Interviewer: A tryptophan sits among the leucines, arginines and aspartates of this largely helical site, on a Streptomyces methyltransferase type 11 domain-containing protein. The binder is a nanobody, numbered sequentially rather than by an antibody scheme.

The target sequence: MSDDWTRDPAAAEPAEGPAWSGSDGAQAFAAVEAATDWLLGYPFVFRALSRRGIGAGSVLVDYGCGPGKVADRAARLLGARVIGVDTSPEMLALARAPGTAVAEFHLVEGGRTGGLADGCADAAMCSHVLASLPDEEAVLSVFTEVRRLLRPGGPFVLLSTDPDCGGTEYASLRIGGPGTVHAPGQGLTVRLRRTDGTWQEVRNHAWPVGRIPGLLERAGFRDVVQERPTVEQALDTADPELVRSRPWTGERERPPLVVTTALAA

The starting nanobody: EVQLQASGGGLVQAGGSLRLSCAASRSIASLFAVGWYRQAPGKQRELVASIYSTGRLNYPDSVKGRFAISRDNAENTVYLQMNSLKPEDTAVYYCNTQNFSGKDFWGQGTQVTVSS

Co-folded model of the target and the binder:
Amino acid sequence: MSDDWTRDPAAAEPAEGPAWSGSDGAQAFAAVEAATDWLLGYPFVFRALSRRGIGAGSVLVDYGCGPGKVADRAARLLGARVIGVDTSPEMLALARAPGTAVAEFHLVEGGRTGGLADGCADAAMCSHVLASLPDEEAVLSVFTEVRRLLRPGGPFVLLSTDPDCGGTEYASLRIGGPGTVHAPGQGLTVRLRRTDGTWQEVRNHAWPVGRIPGLLERAGFRDVVQERPTVEQALDTADPELVRSRPWTGERERPPLVVTTALAA
Amino acid sequence: EVQLQASGGGLVQAGGSLRLSCAASRSIASLFAVGWYRQAPGKQRELVASIYSTGRLNYPDSVKGRFAISRDNAENTVYLQMNSLKPEDTAVYYCNTQNFSGKDFWGQGTQVTVSS
């Protein structure tokens, strides 16, 4: 199935190598607008954490924090002590911007965050990292490291894009083509809207929504719950100016984001 | 869009009590935080009380033990019980809500005046 049904001739070519790798990849990621994520994603991640008691006095790990925008927002909103971790030294360099509310940043090497002890975190969040993982072993390595960092009973909140929402035109996101059903780990081209209105192509890997709970359970999580936030829910949970800024036709018709919450066993 | 209507202000003698109410036009059960702020003439707006979605309460030392915030989710109303009022509590009191995007919403203020 072709993934170029709505190709924007101004779209930048995909970054070379793994998605978002190197200095150029880190800078390209930092320019992503992520409007759909701020409508249907991140506020619901924060809500899931807050409903499970995470706030002032809590330690929260943001696994795959990238340039730190989401971690910074979580720290400011929830009042938690946020620790950002990422495999990219270049992303962490961007994340260490002056004035950040994030308490610490650590590099993940060989699947481990060596500066962080077992059970150091009350909670963890992980946004869009699945899309960069090519196979089940890579996913389990991430989930197992998150489990290691969490105290027993600590919530883990995962934000992912449903790879089977292809063909729908979203404000900041294009996913493959219509009618595509994906094998786990299958390559998938995604287009992300930049803040300047142009589009960045990224090679991702598909992780079907229904496969996520089993992988979490194998990694030592329990009580897996999934929700698919809607624009109607965003009226109360997201920024109302953002909700009013666009018609969100695709997002109303076929909400593309899934929030998966589990507890460390 | 949430709209907030604060009421219950007035003139009261030192040592007295007042109860402020803030009616919200939309559900407050889904909000991250609700709270009260005040602004005295010539001063900056300051936090007086907040209640978070976790149930945690926060008060600055200046009002701790004298003020109590509460909410009634069924009525979409936030309350501030103010006891042992002092002349330095004189201010315009504002209710505030914050959702999970971090967006703040402010009500119109209600004047509280504490006479000596």

How are its variants judged?

Designer: Every structure and outcome here is computed, not measured. Each variant is compared with the reference, the best design so far.

Interviewer: In the binder's CDR3, Phe100 rests against target Pro43, Phe46, Arg47, Ser50 and Thr237, and shares a backbone hydrogen bond with Thr237. Would Phe100Gly be an upgrade?

Designer: No, a large predicted downgrade, with no reliable pose. Glycine probably empties the space the ring fills and loosens the loop.

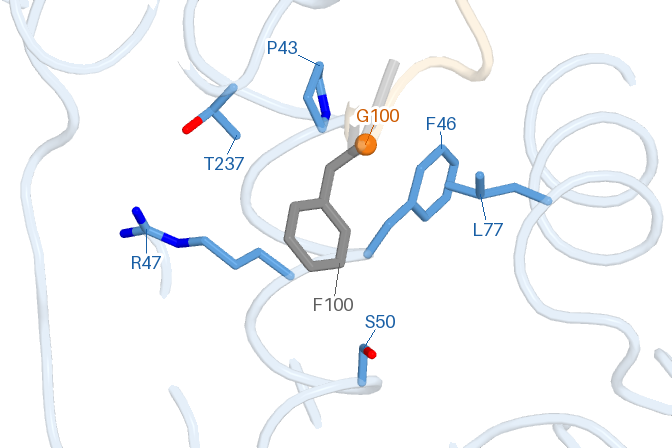
Phe100Gly laid onto the earlier pose near target Pro43, Phe46 and Thr237, with the old side chain gray, the new residue orange and the target blue. In every panel, a dashed line is a polar contact in that particular model; the description keeps to bonds found in a majority of the models.

Interviewer: Binder Gly102, also in CDR3, only grazes target Leu77. Is Gly102His worse at binding the target?

Designer: Yes, it is predicted to be worse, and its placement is uncertain. The loop may need glycine's flexibility or lack room for a ring.

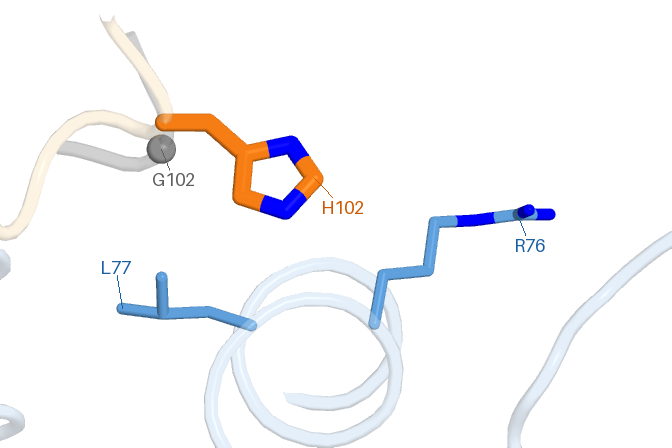
Gly102His beside target Arg76 and Leu77.

Interviewer: Phe32 in CDR1 leans on target Leu77 and Leu78, while Gly102 brushes Leu77. Is Phe32Arg+Gly102Asn worse than the reference?

Designer: Yes, worse in the prediction, without a dependable pose. A charge may suit those leucines poorly, or losing glycine may hurt, but the two effects can't be separated.

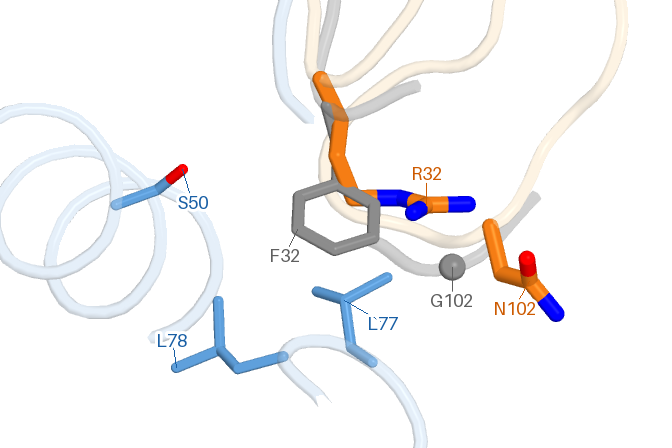
Phe32Arg+Gly102Asn near target Ser50, Leu77 and Leu78.

Interviewer: Asn99 in CDR3 touches target Thr237 and hydrogen-bonds to the Ala238 backbone. Suppose someone swaps in Asn99Thr. Is that an upgrade?

Designer: Yes, a predicted upgrade, and it becomes the reference. Thr99 keeps that bond and now sits against Ala238. Binder Ser101 gains contact with target Pro43 and a bond to the Ala238 backbone, but loses its backbone bond with Thr237. Binder Glu1 also loses its salt bridge to target Arg244, and binder Thr54 its contact with Gly53. Branched threonine may settle the loop more favorably.

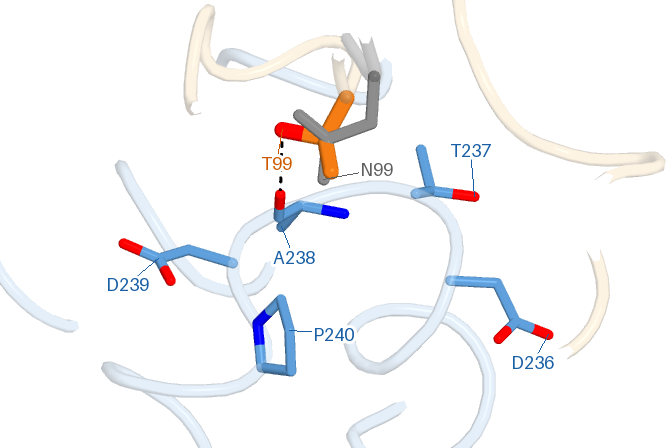
Asn99Thr beside target Thr237 and Ala238.

Interviewer: Ser101 now touches target Pro43 and Ala238, bonding to the Ala238 backbone and, through its own backbone, to Arg73. Does Ser101Tyr bind the target less well?

Designer: Yes, it is predicted to be far worse, and no convincing pose emerges. The ring is probably too bulky for this recess.

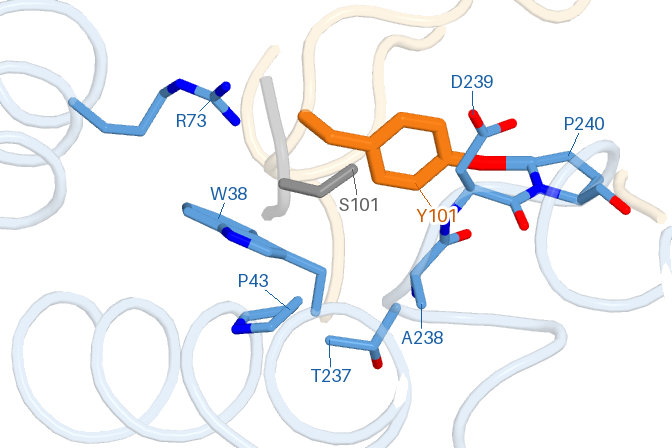
Ser101Tyr among target Trp38, Pro43, Arg73 and Ala238.

Interviewer: In this reference, binder Phe32 rests on target Leu77. Is Phe32Tyr worse?

Designer: No, the predictions are comparable, so phenylalanine stays. Tyrosine reaches both Leu77 and Leu78 and hydrogen-bonds to the Leu77 backbone. That bond may merely repay the cost of taking the hydroxyl out of water.

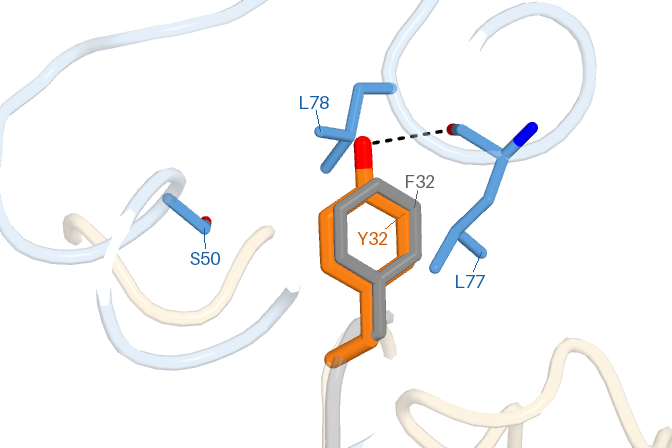
Phe32Tyr against target Leu77 and Leu78.

Interviewer: Back to binder Ser101, with its links to target Pro43, Arg73 and Ala238. Would Ser101Asn be an upgrade?

Designer: No, a predicted downgrade. Asparagine keeps the Arg73 bond, touches Pro43, Ala238 and Asp239, and bonds to the backbones of Trp38 and Asp239. Binder Thr99 loses its bond to Ala238, but the contacts alone don't explain the decline.

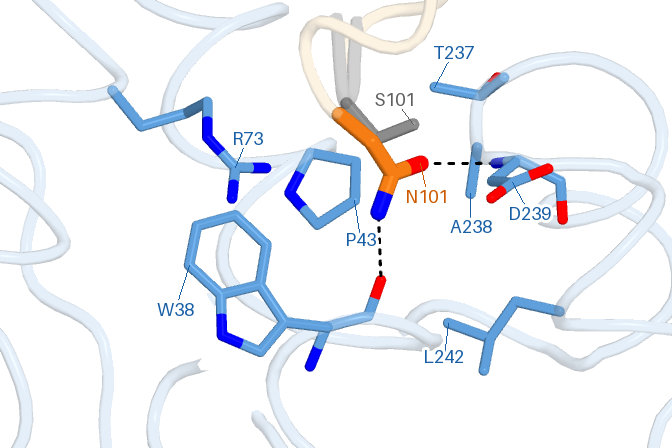
Ser101Asn near target Trp38, Arg73 and Asp239.

Interviewer: Binder Phe32 lies on target Leu77, and Thr54 in CDR2 hardly reaches target Ser50. Is Phe32Leu+Thr54Gly worse at binding the target?

Designer: No, it is predicted to be better, and both mutations carry forward. Leu32 still meets Leu77, Gly54 skims Ser50 and Arg51, and binder Ser101 leaves Pro43. Leucine may fit the greasy patch well, or glycine may ease CDR2 against the helix. Neither can be credited alone.

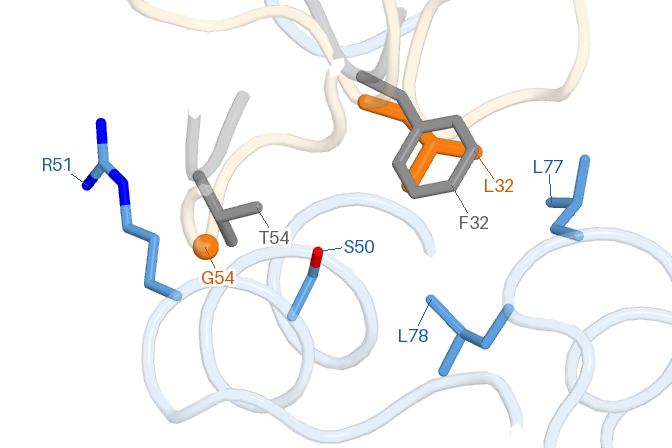
Phe32Leu+Thr54Gly near target Ser50, Arg51 and Leu77.

Interviewer: Arg26 in CDR1 forms a salt bridge with target Asp236. Is Arg26Ile worse than the reference?

Designer: Yes, the prediction is worse. Isoleucine makes no lasting contact with the target, presumably because it lacks arginine's reach and polar tip.

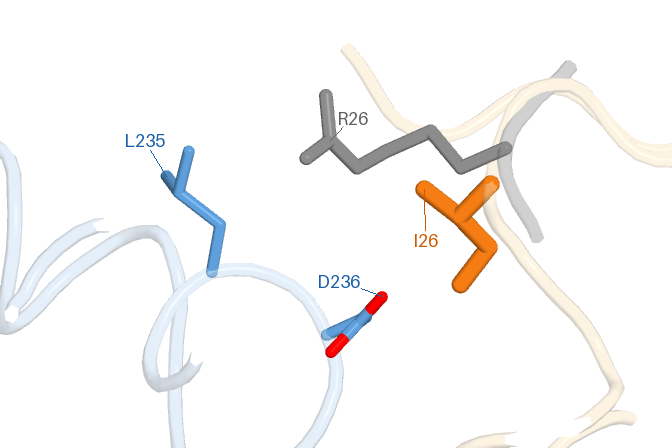
Arg26Ile near target Leu235 and Asp236.

Interviewer: Binder Ser101 currently sits against target Ala238 and Asp239. Suppose it becomes Ser101Asp. An upgrade?

Designer: Yes, a predicted upgrade, and the new reference. Asp101 touches Ala238 and Leu242, bonds to the Asp239 backbone, and uses its own backbone to bond with Arg73. Binder Arg26 trades its salt bridge for backbone bonding, and binder Val2 meets target Pro240. Binder Thr99 loses its Ala238 bond, while target Glu241 loses its salt bridge with binder Lys103 and lies near the like-charged Glu1. Since similarly sized asparagine fares worse, charge probably matters, perhaps through nearby Arg73, though no salt bridge appears there.

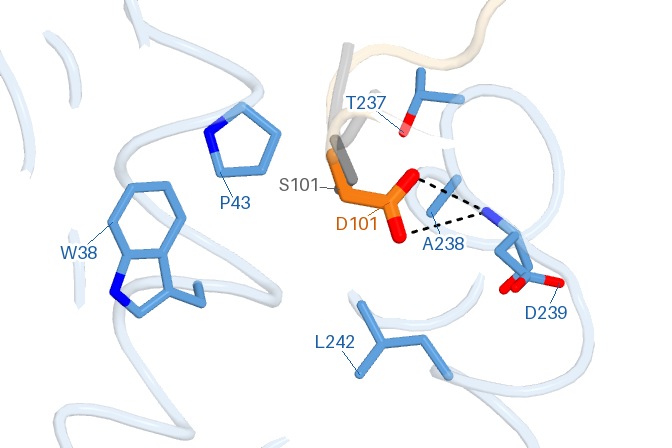
Ser101Asp among target Ala238, Asp239 and Leu242.

Interviewer: Binder Arg26 now hydrogen-bonds to the backbones of target Leu235, Asp236 and Ala238, and Gly54 skims target Ser50 and Arg51. Is Arg26Tyr+Gly54Asp worse at binding the target?

Designer: Yes, far worse by prediction, with no trustworthy pose. Tyrosine may forfeit those bonds and aspartate may crowd the helix, but this pair can't apportion the loss.

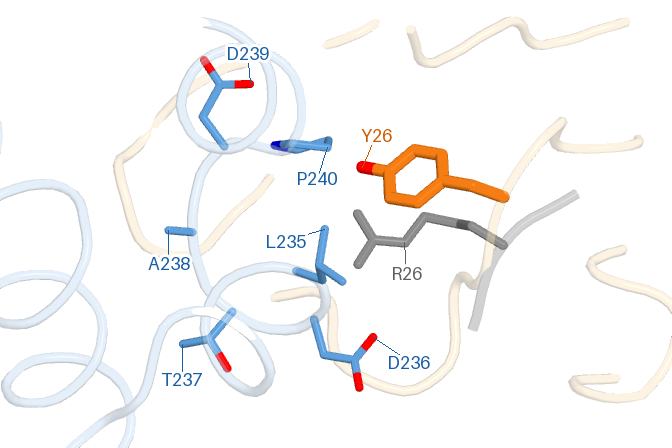
Arg26Tyr, from Arg26Tyr+Gly54Asp, beside target Leu235, Asp236 and Ala238.

Interviewer: With Arg26 holding that same backbone stretch, Ser30 in CDR1 touches target Asp236. Is Arg26Tyr+Ser30Leu worse?

Designer: Yes, it is modelled as far worse, again without a settled pose. Leucine may be unwelcome among charged neighbors, though losing the arginine could account for everything.

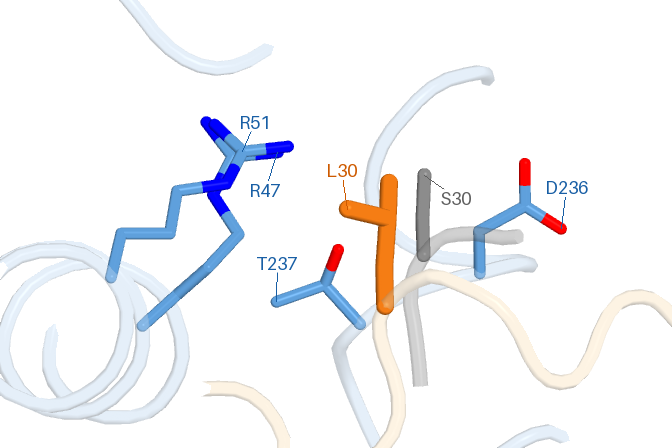
Ser30Leu, from Arg26Tyr+Ser30Leu, near target Arg47, Arg51 and Asp236.

Interviewer: Ser27 in CDR1 has no stable contact with the target. Would Ser27Pro be an upgrade?

Designer: No, a predicted downgrade. Proline makes no stable contact either, but others shift. Binder Val2 leaves target Pro240 and binder Asp101 moves from Leu242 to Asp239, while binder Gly54 gains a backbone bond with Ser50. Proline may constrain the loop beside Arg26 awkwardly.

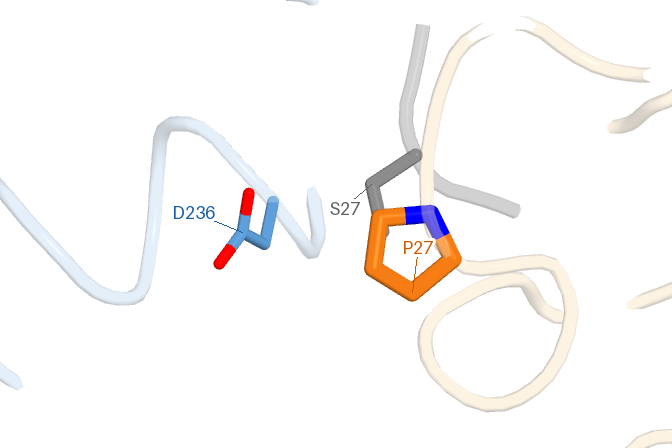
Ser27Pro near target Asp236.

Interviewer: Take Gly54Asp alone, where the binder's glycine just brushes target Ser50 and Arg51. Is it worse at binding the target?

Designer: Yes, it is predicted to be far worse, and the pose is unresolved. Despite the nearby arginine, an acid seems unwelcome, perhaps because it crowds the helix or disturbs the CDR2 turn.

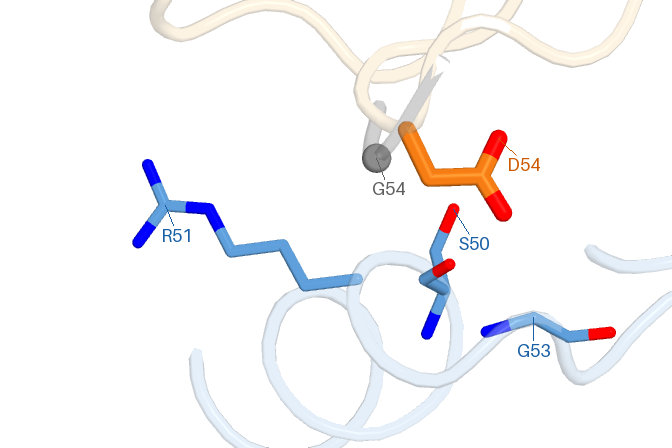
Gly54Asp beside target Ser50, Arg51 and Gly53.

Interviewer: Binder Ser30 rests against target Asp236. Is Ser30Asn worse than the reference?

Designer: No, it's predicted to be better, and it takes over as the reference. Asn30 keeps the Asp236 contact and hydrogen-bonds to target Arg51. Binder Leu31 now touches target Thr237, and binder Glu1 is no longer close to Glu241. The longer polar side chain probably helps span two parts of the site.

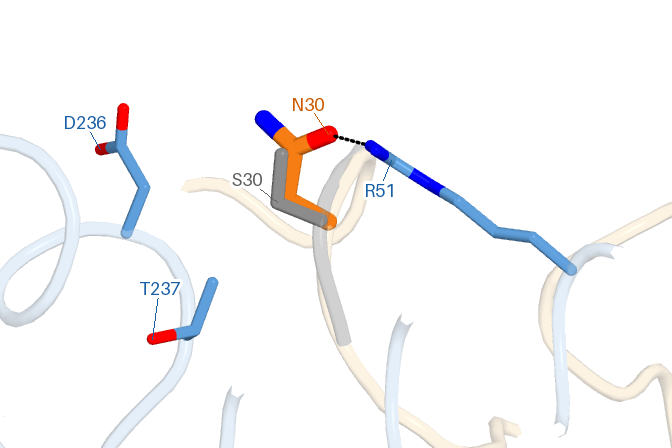
Ser30Asn between target Arg51 and Asp236.

Interviewer: Binder Arg26 still bonds to the backbones of target Leu235, Asp236 and Ala238. Would Arg26Tyr alone be an upgrade?

Designer: No, a large predicted downgrade. Tyrosine lies on target Pro240 instead. Binder Ser27 and Asn30 gain bonds to Asp236, but binder Leu31, Ser53 and Asp101 lose their links to Thr237, Ser50 and Leu242, respectively. Like isoleucine, tyrosine apparently can't replace a tip that donates hydrogen bonds in several directions.

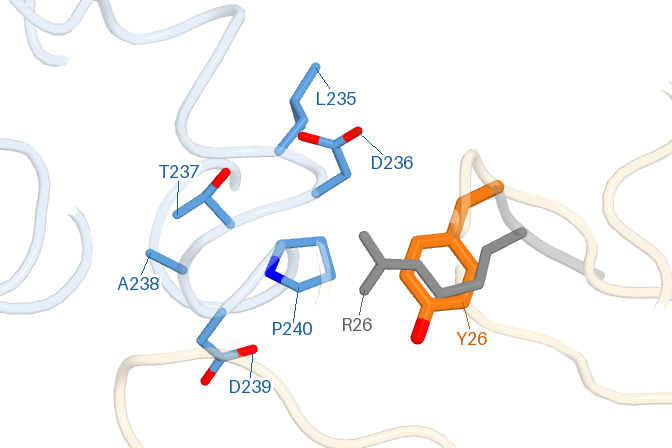
Arg26Tyr near target Leu235, Asp236 and Pro240.

Interviewer: Binder Phe100 remains nestled among target Pro43, Phe46, Arg47, Ser50 and Thr237. Is Phe100Met worse at binding the target?

Designer: Yes, far worse in the prediction, with no credible pose. Methionine is hydrophobic but flexible, so together with the glycine result this suggests the pocket needs a broad, rigid ring.

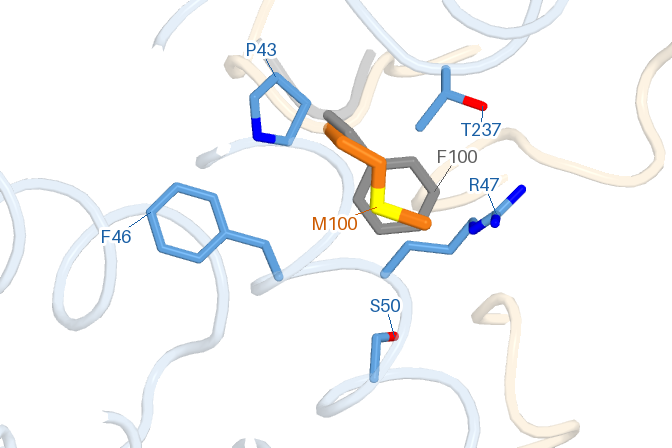
Phe100Met among target Pro43, Phe46, Arg47 and Thr237.

Interviewer: Which design comes out best overall?

Designer: The one carrying Ser30Asn+Phe32Leu+Thr54Gly+Asn99Thr+Ser101Asp. It is predicted to bind far better than the start, with a confidently modelled interface.

Its sequence: EVQLQASGGGLVQAGGSLRLSCAASRSIANLLAVGWYRQAPGKQRELVASIYSGGRLNYPDSVKGRFAISRDNAENTVYLQMNSLKPEDTAVYYCNTQTFDGKDFWGQGTQVTVSS

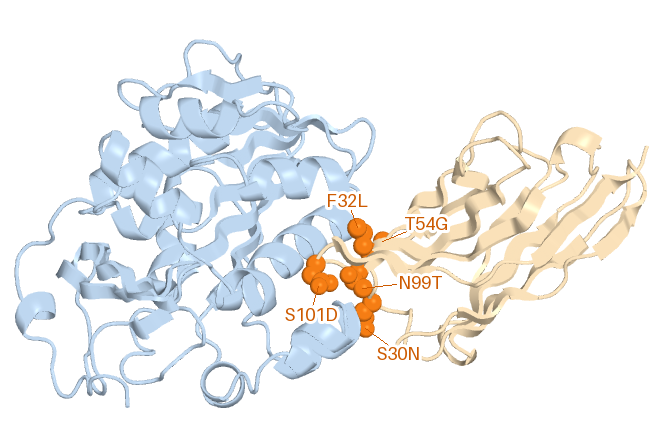
The final complex, with the target pale blue, the binder pale orange and the changed side chains as orange spheres.

Interviewer: So what does this target want from a binder?

Designer: The predictions favor two anchors on the binder: Phe100 in the pocket around target Pro43, Phe46 and Thr237, and Arg26 bonding to the backbone of target Leu235, Asp236 and Ala238. Around them, they favor threonine at binder position 99, a compact acid at 101, and asparagine at 30 to reach target Arg51. A hydrophobic side chain at binder position 32 suits target Leu77, with leucine favored in combination with glycine at 54.

They disfavor replacing either anchor, tyrosine or asparagine at 101, histidine in place of Gly102, aspartate at 54 and proline at 27. Extra hydrogen bonds alone don't ensure a better prediction, and positions that scarcely touch the target can still be sensitive to change.